The surface this nanobody covers is largely helical and rich in glutamate, with aromatic side chains set among the charges. It lies mostly near the start of the target chain, a TfoX N-terminal domain-containing protein from Rhodobacterales.

Target sequence: MNNQEFLEYIFEKLENLDGFSSGKMFGGYVLRRYSLPIALIFQNEIFLKADAENKSFYQDAGAEVFYYHKGGKRIEISNYKVPAEILEDDTLFEKWIMTAYEAAKRIEMKKFKYQL

Starting nanobody: QVQLQESGGGLVAAGGSLRLSCAASGNTFRIKVMGWYRQAPGKERELVASIRRRGTTVYADSVKGRFTISRDNAKNTVYLAMASLKPEDTAVYYCAASKKFIFSSYLRDTGSWKYWGQGTQVTVSS

Modelled complex:
């Protein structure tokens, strides 16, 4: 299984919702809704965007944060891995996608708020 | 519960063409993948072609360039257009379907496919 097949699997799960697109990145894909980045797809897993308001939703469900190592240091990115049991449940997965989209909208609105 | 009904099989001369159809009925909501297998006498059932709901196709090497799979999602129907038919294409052709996404590494595993048709005979005379 490769990331392109996994991306197709994700799009099929989301076919009843509008606005999704993807962009290729090194090692995977960025998933967007209405042009806002909402997830990373990497190594056949999907990591949903988080902010201060929705982070506890992911953490309470036991989702793991995305991280990598750079220069011997652990670097965390504010995206949380969707557990297999959530991914396999279309209704729960859609709920998780929507919380990521709401976070993406909040992040975008903060950019406009600070531009004068 | 999904029922699959094949049609379009028959006898055809080498070099000829046939078009198989398979209609799904029953609980057909969100059939993710449909496909065609074939089984010649004394041989194992083998994947001929598959098509995902979004249109991605896979073909057996032996039929590439000669066969075309397509589907009509609104009708839950899959088609197999067979051209340049050869005697070695002689087999019973089975329609198969799944409500689960099947990754390409599992498409040739008959256990991946939940629903099966009864089969339609294709005979290609030399």
């Amino acid at each position: 299984m490769n990331n392109q097949e996994f991306l197709e699997y994700i799009f099929e799960k989301l076919e009843n919702l509008d606005g999704f697109s993807s962009g290729k990145m090194f090692g995977g894909y960025v998933l967007r809704r209405y042009s806002l980045p909402i997830a990373l797809i990497f190594q056949n897993e999907i990591f949903l965007k988080a902010d201060a308001e929705n982070k506890s939703f992911y953490q309470d469900a036991g989702a793991e944060v995305f991280y990598y190592h750079k220069g011997g240091k652990r670097i965390e990115i504010s995206n949380y891995k969707v557990p297999a049991e959530i991914l396999e449940d279309d209704t729960l997965f859609e709920k998780w996608i929507m919380t990521a989209y709401e976070a993406a909208k909040r992040i975008e609105m903060k950019k406009f708020k600070y531009q004068l | 519960q999904v029922q699959l009904q094949e049609s379009g099989g028959g006898l055809v001369a080498a070099g000829g063409s046939l078009r198989l159809s398979c209609a799904a009925s029953g609980n057909t909501f969100r059939i993710k993948v449909m496909g065609w297998y074939r089984q010649a006498p004394g041989k194992e059932r083998e994947l001929v072609a598959s098509i995902r709901r979004r249109g991605t196709t896979v073909y057996a090497d032996s039929v590439k360039g000669r066969f075309t799979i397509s589907r009509d999602n609104a009708k839950n129907t899959v088609y197999l257009a067979m051209a340049s038919l050869k005697p070695e294409d002689t087999a019973v052709y089975y329609c198969a379907a799944s409500k689960k996404f099947i990754f390409s590494s599992y498409l040739r595993d008959t256990g991946s496919w939940k629903y099966w048709g009864q089969g339609t005979q294709v005979t290609v005379s030399s």

Numbering runs sequentially along each chain and follows no antibody scheme. All structures and outcomes here are computed predictions, plausible but unconfirmed by measurement. Each mutant is made from, and compared with, the best nanobody so far, called the incumbent.

## Mutant 1: R52Y

Problem: Arg52 in the binder's CDR2 forms salt bridges with target Glu5 and Glu8. Can the tyrosine of R52Y stand in?

Solution: The replacement is predicted to be severely damaging, and no reliable binding pose emerges. A neutral ring probably cannot substitute for a positive charge between these carboxylates.

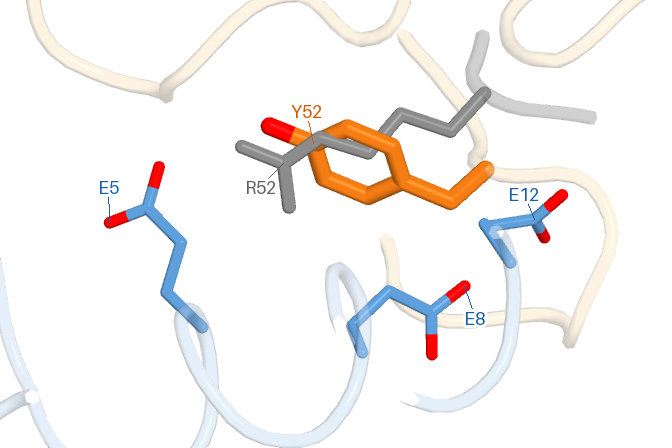
R52Y, with the old side chain in gray, the new one in orange, and target Glu5, Glu8 and Glu12 in blue. The close-ups each come from a single predicted structure, whose polar contacts are dashed; the discussion ignores those that don't recur across predictions.

## Mutant 2: R54L

Problem: Arg54 in CDR2 rests against target Phe11 and Glu12. What follows from R54L?

Solution: This is predicted to be advantageous, and the mutant becomes the incumbent. Leucine keeps the same partners, although binder Arg30 loses its salt bridge to target Glu15. The site appears to call for packing more than charge.

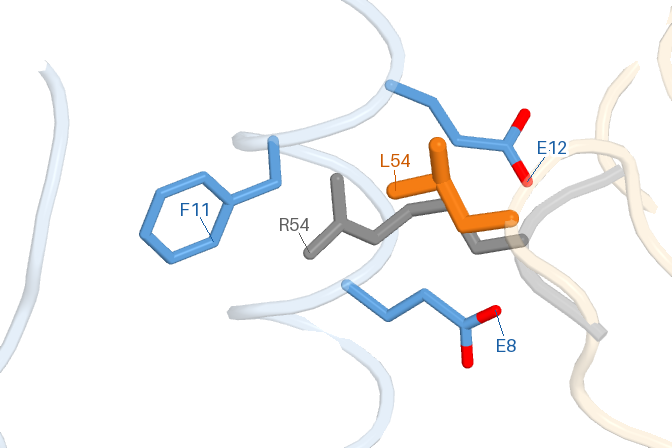
R54L beside target Glu8, Phe11 and Glu12.

## Mutant 3: F101V

Problem: Phe101 in CDR3 lies against target Glu8, Tyr9 and Glu12. How does the smaller side chain of F101V fare?

Solution: It is predicted to be highly damaging, leaving no dependable placement of the binder. Valine likely lacks the reach and flat face to cover this stretch of helix.

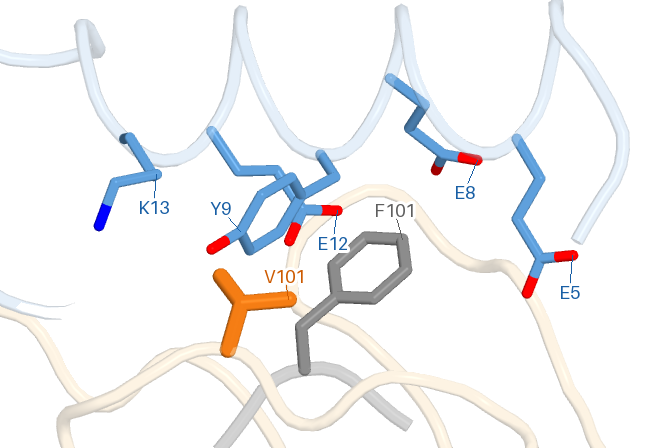
F101V with target Glu5, Glu8, Tyr9, Glu12 and Lys13.

## Mutant 4: K32R and T56S

Problem: Lys32 in CDR1 grazes target Glu12 and Asp90, while Thr56 in CDR2 hydrogen-bonds to target Glu8. What do K32R and T56S do together?

Solution: The pair is predicted to be advantageous, and both are carried forward. Arg32 forms salt bridges with Glu12 and Asp90, and Ser56 keeps the hydrogen bond. The bridges are a tempting explanation, but this mutant cannot assign credit to either replacement.

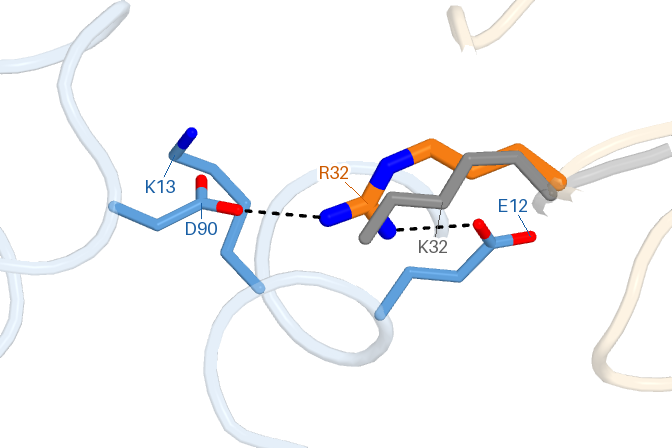
K32R near target Glu12, Lys13 and Asp90.

## Mutant 5: R53L and S56R

Problem: Arg53 in CDR2 leans on target Glu15 and pairs with its charge, while binder Ser56 hydrogen-bonds to target Glu8. What happens with R53L plus S56R?

Solution: The combination is predicted to be damaging and is dropped. Leu53 only brushes target Glu12 and Glu15, whereas Arg56 gains packing and a salt bridge with Glu8. Either replacement could be responsible.

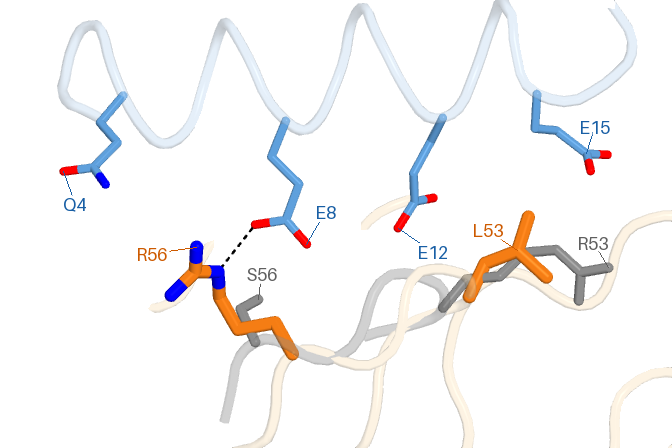
R53L and S56R with target Gln4, Glu8, Glu12 and Glu15.

## Mutant 6: V33T

Problem: Val33 in CDR1 has no lasting contact with the target. Does V33T, similar in shape but polar, matter?

Solution: It is predicted to be advantageous and joins the incumbent. Thr33 makes no lasting contact either, but binder Arg53 now packs against target Glu12. An indirect effect on the loops is possible, though the contacts do not establish the cause.

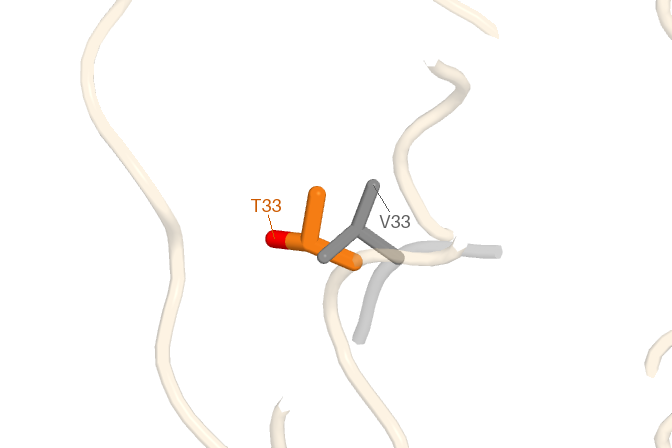
V33T, with no target residue near enough to draw.

## Mutant 7: R30T

Problem: In the incumbent, Arg30 of CDR1 forms a salt bridge with target Asp90. What is the effect of R30T?

Solution: The replacement is predicted to be tolerated, with no real change, so the incumbent stays. Thr30 has no stable target partner, which suggests that this bridge contributes little.

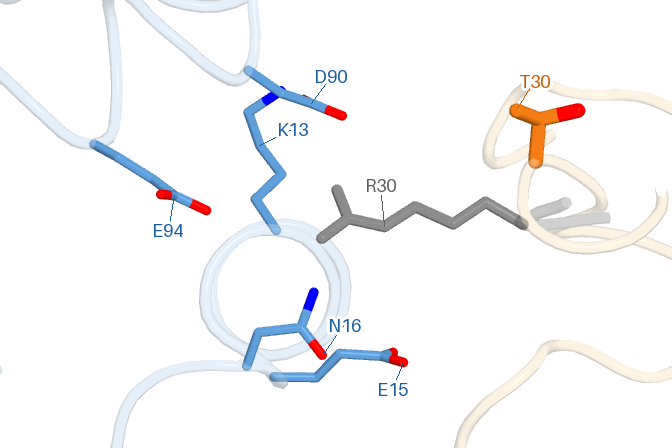
R30T with target Lys13, Glu15, Asn16, Asp90 and Glu94.

## Mutant 8: R32H

Problem: Binder Arg32 bridges target Glu12 and Asp90. How does R32H compare?

Solution: Histidine is predicted to be severely damaging. It offers only a hydrogen bond to Glu12, and binder Arg53 stops packing against that residue. Shorter and mostly uncharged, histidine probably cannot satisfy this acidic site.

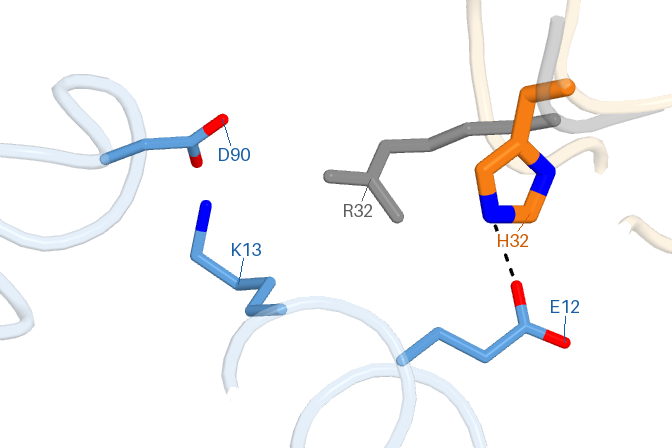
R32H near target Glu12, Lys13 and Asp90.

## Mutant 9: L54P

Problem: Binder Leu54 now sits against target Glu8, Phe11 and Glu12. What does L54P do?

Solution: Proline is predicted to be tolerated, about level with the incumbent, and is not adopted. It packs against Glu8 and Glu12 but misses Phe11. Binder Arg53 and Phe101 lose contacts with Glu12, while binder Arg30 gains a salt bridge to it and hydrogen bonds to the target backbone at Glu12 and Lys13. These shifts may cancel out.

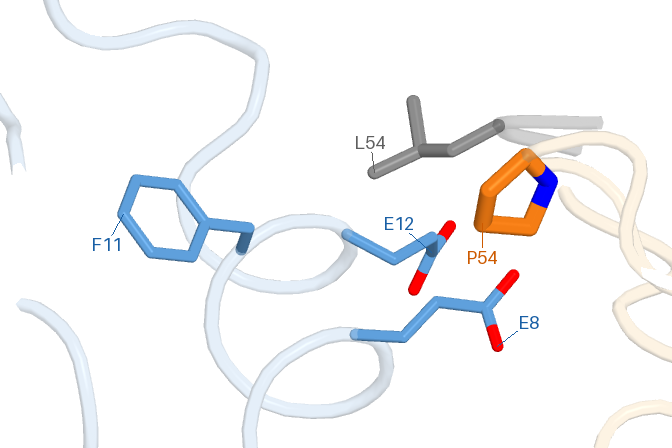
L54P beside target Glu8, Phe11 and Glu12.

## Mutant 10: S56R

Problem: Binder Ser56 hydrogen-bonds to target Glu8. What does S56R do on its own?

Solution: It is predicted to be damaging. Arg56 packs against Glu8 and forms a salt bridge with it, but binder Arg32 now lies near the like charge of target Lys13. The bulkier side chain may shift the binder at a cost that outweighs the new bridge.

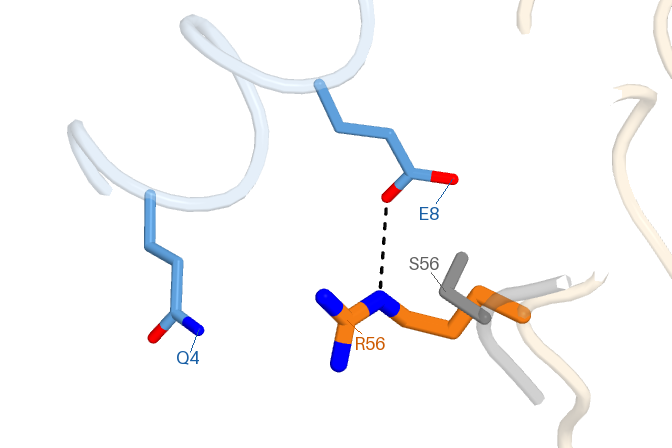
S56R with target Gln4 and Glu8.

## Mutant 11: R32K and S104P

Problem: Binder Arg32 pairs with target Glu12 and Asp90, and Ser104 in CDR3 hydrogen-bonds to target Glu5 through both backbone and side chain. What comes of R32K with S104P?

Solution: Together they are predicted to be highly damaging, and no convincing complex forms. Proline has neither an amide hydrogen nor a hydroxyl to offer Glu5, making it a suspect, but this mutant alone cannot separate the replacements.

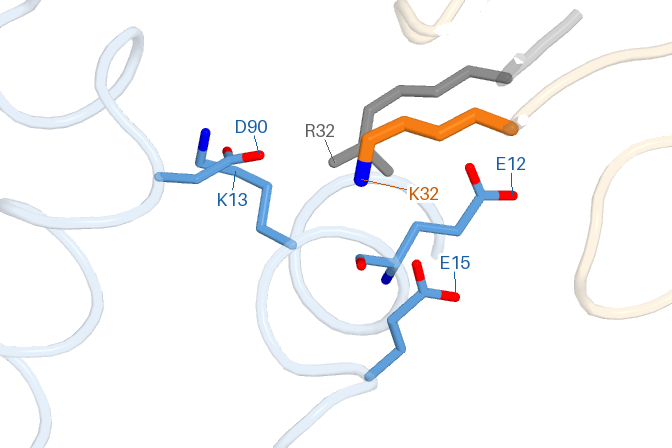
R32K with target Glu12, Lys13, Glu15 and Asp90.

## Mutant 12: F103D

Problem: Phe103 in CDR3 covers target Met1, Glu5, Phe6 and Tyr9. How does this patch receive F103D?

Solution: Aspartate is predicted to be damaging. It retains packing only with Met1 and brings a negative charge close to Glu5. Binder Phe101 also reaches Met1, and binder Arg32 nears target Lys13. Lost aromatic packing and charge repulsion are the likely costs.

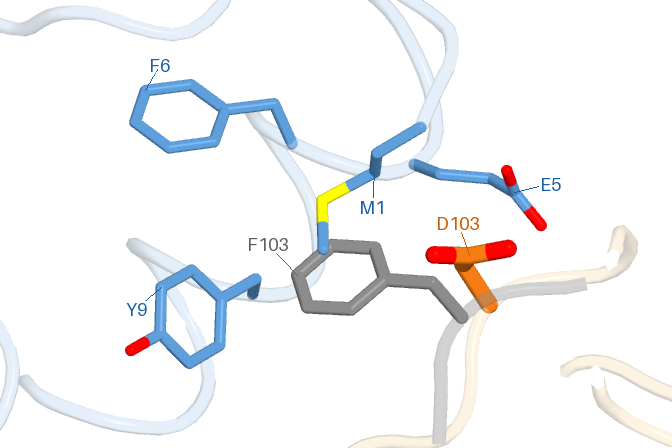
F103D against target Met1, Glu5, Phe6 and Tyr9.

## Mutant 13: F101I

Problem: Binder Phe101 now contacts target Glu5, Glu8, Tyr9 and Glu12. Isoleucine is larger than valine, so can F101I fill the role?

Solution: This replacement is predicted to be severely damaging, again without a trustworthy pose. Hydrophobicity alone seems insufficient, and the ring's size or shape probably matters.

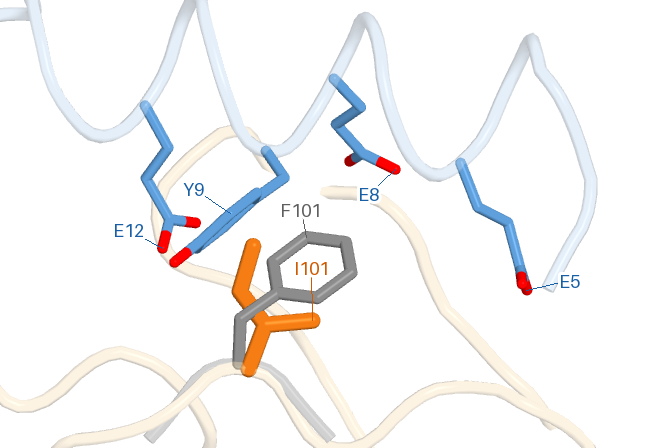
F101I with target Glu5, Glu8, Tyr9 and Glu12.

## Mutant 14: R32K

Problem: Binder Arg32 still bridges target Glu12 and Asp90. What happens with R32K alone?

Solution: Lysine is predicted to be tolerated, making little difference, and the incumbent keeps arginine. Lys32 holds the Asp90 bridge, loses the one to Glu12 and sits near target Lys13. Positive charge thus seems to be the main requirement. This points to S104P as the trouble in mutant 11, and cautions against crediting K32R alone in mutant 4.

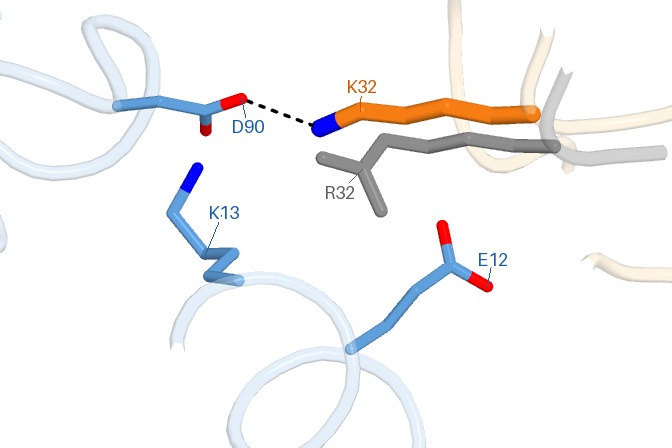
R32K near target Glu12, Lys13 and Asp90.

## Mutant 15: I102S

Problem: Ile102 in CDR3 makes only glancing contact with target Glu5. Does I102S matter?

Solution: It is predicted to be highly damaging. Ser102 has no persistent target contact, and so small a loss does not explain the result. Isoleucine may brace the loop that presents the neighbouring phenylalanines.

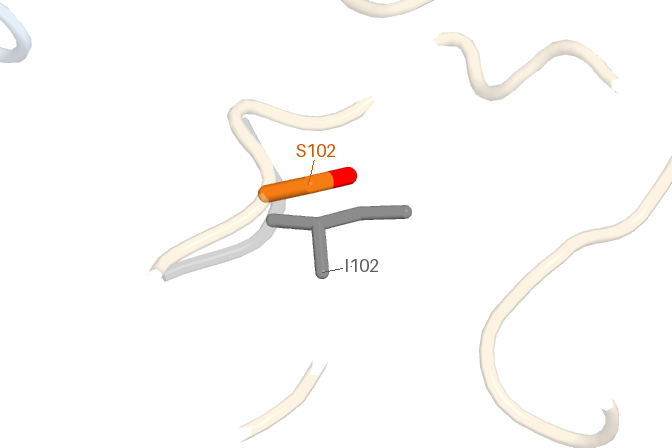
I102S, with no target residue close enough to show.

## Mutant 16: R53Q

Problem: Binder Arg53 packs against target Glu12 and Glu15, with a backbone hydrogen bond to the former and a salt bridge to the latter. What does R53Q change?

Solution: Glutamine is predicted to be tolerated, roughly matching the incumbent without displacing it. Gln53 keeps the backbone bond and hydrogen-bonds to Glu15, while binder Arg32 gains a salt bridge to Glu15, perhaps compensating for the lost charge.

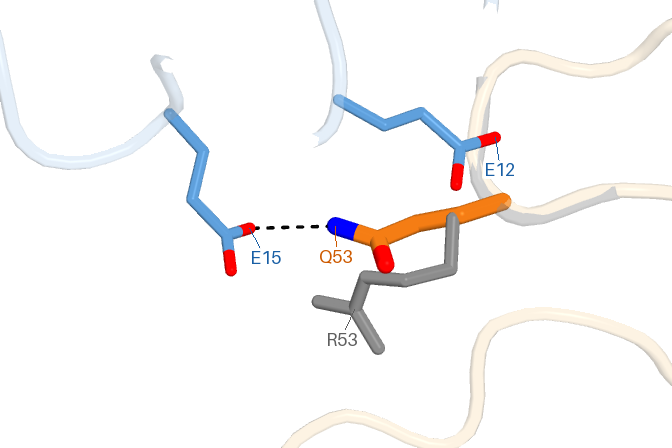
R53Q beside target Glu12 and Glu15.

## What this target wants

The best design overall is mutant 6, which carries K32R, V33T, R54L and T56S. Together these are predicted to be strongly advantageous over the start, though confidence in the modelled interface is only moderate.

Final nanobody: QVQLQESGGGLVAAGGSLRLSCAASGNTFRIRTMGWYRQAPGKERELVASIRRLGSTVYADSVKGRFTISRDNAKNTVYLAMASLKPEDTAVYYCAASKKFIFSSYLRDTGSWKYWGQGTQVTVSS

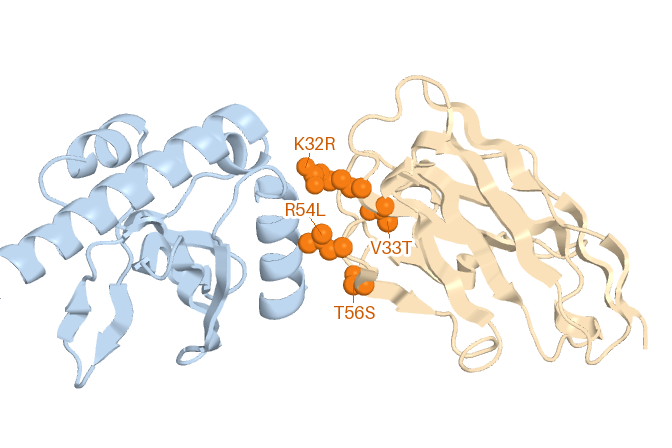
The final complex, with the target in pale blue, the binder in pale orange and side chains that differ from the start as orange spheres.

The predictions favor a binder that lays aromatic rings on the target helix and meets the surrounding acids with positive charge. In CDR3, that means Phe101 and Phe103 around target Tyr9, Ile102 between them, and Ser104 hydrogen-bonding to target Glu5. The charges that seem to count most are binder Arg52, facing target Glu5 and Glu8, and arginine or lysine at binder position 32, facing target Asp90.

Elsewhere on the binder, the predictions favor nonpolar packing from leucine or proline at 54, a small hydroxyl side chain at 56 and threonine at 33. Positions 30 and 53 can each give up their charge, to threonine and glutamine respectively. The choices to avoid appear to be tyrosine at 52, histidine at 32, valine or isoleucine at 101, serine at 102, an acid at 103 and proline at 104. Arginine at 56 is also disfavored, so even on this acidic surface an extra salt bridge need not improve predicted binding.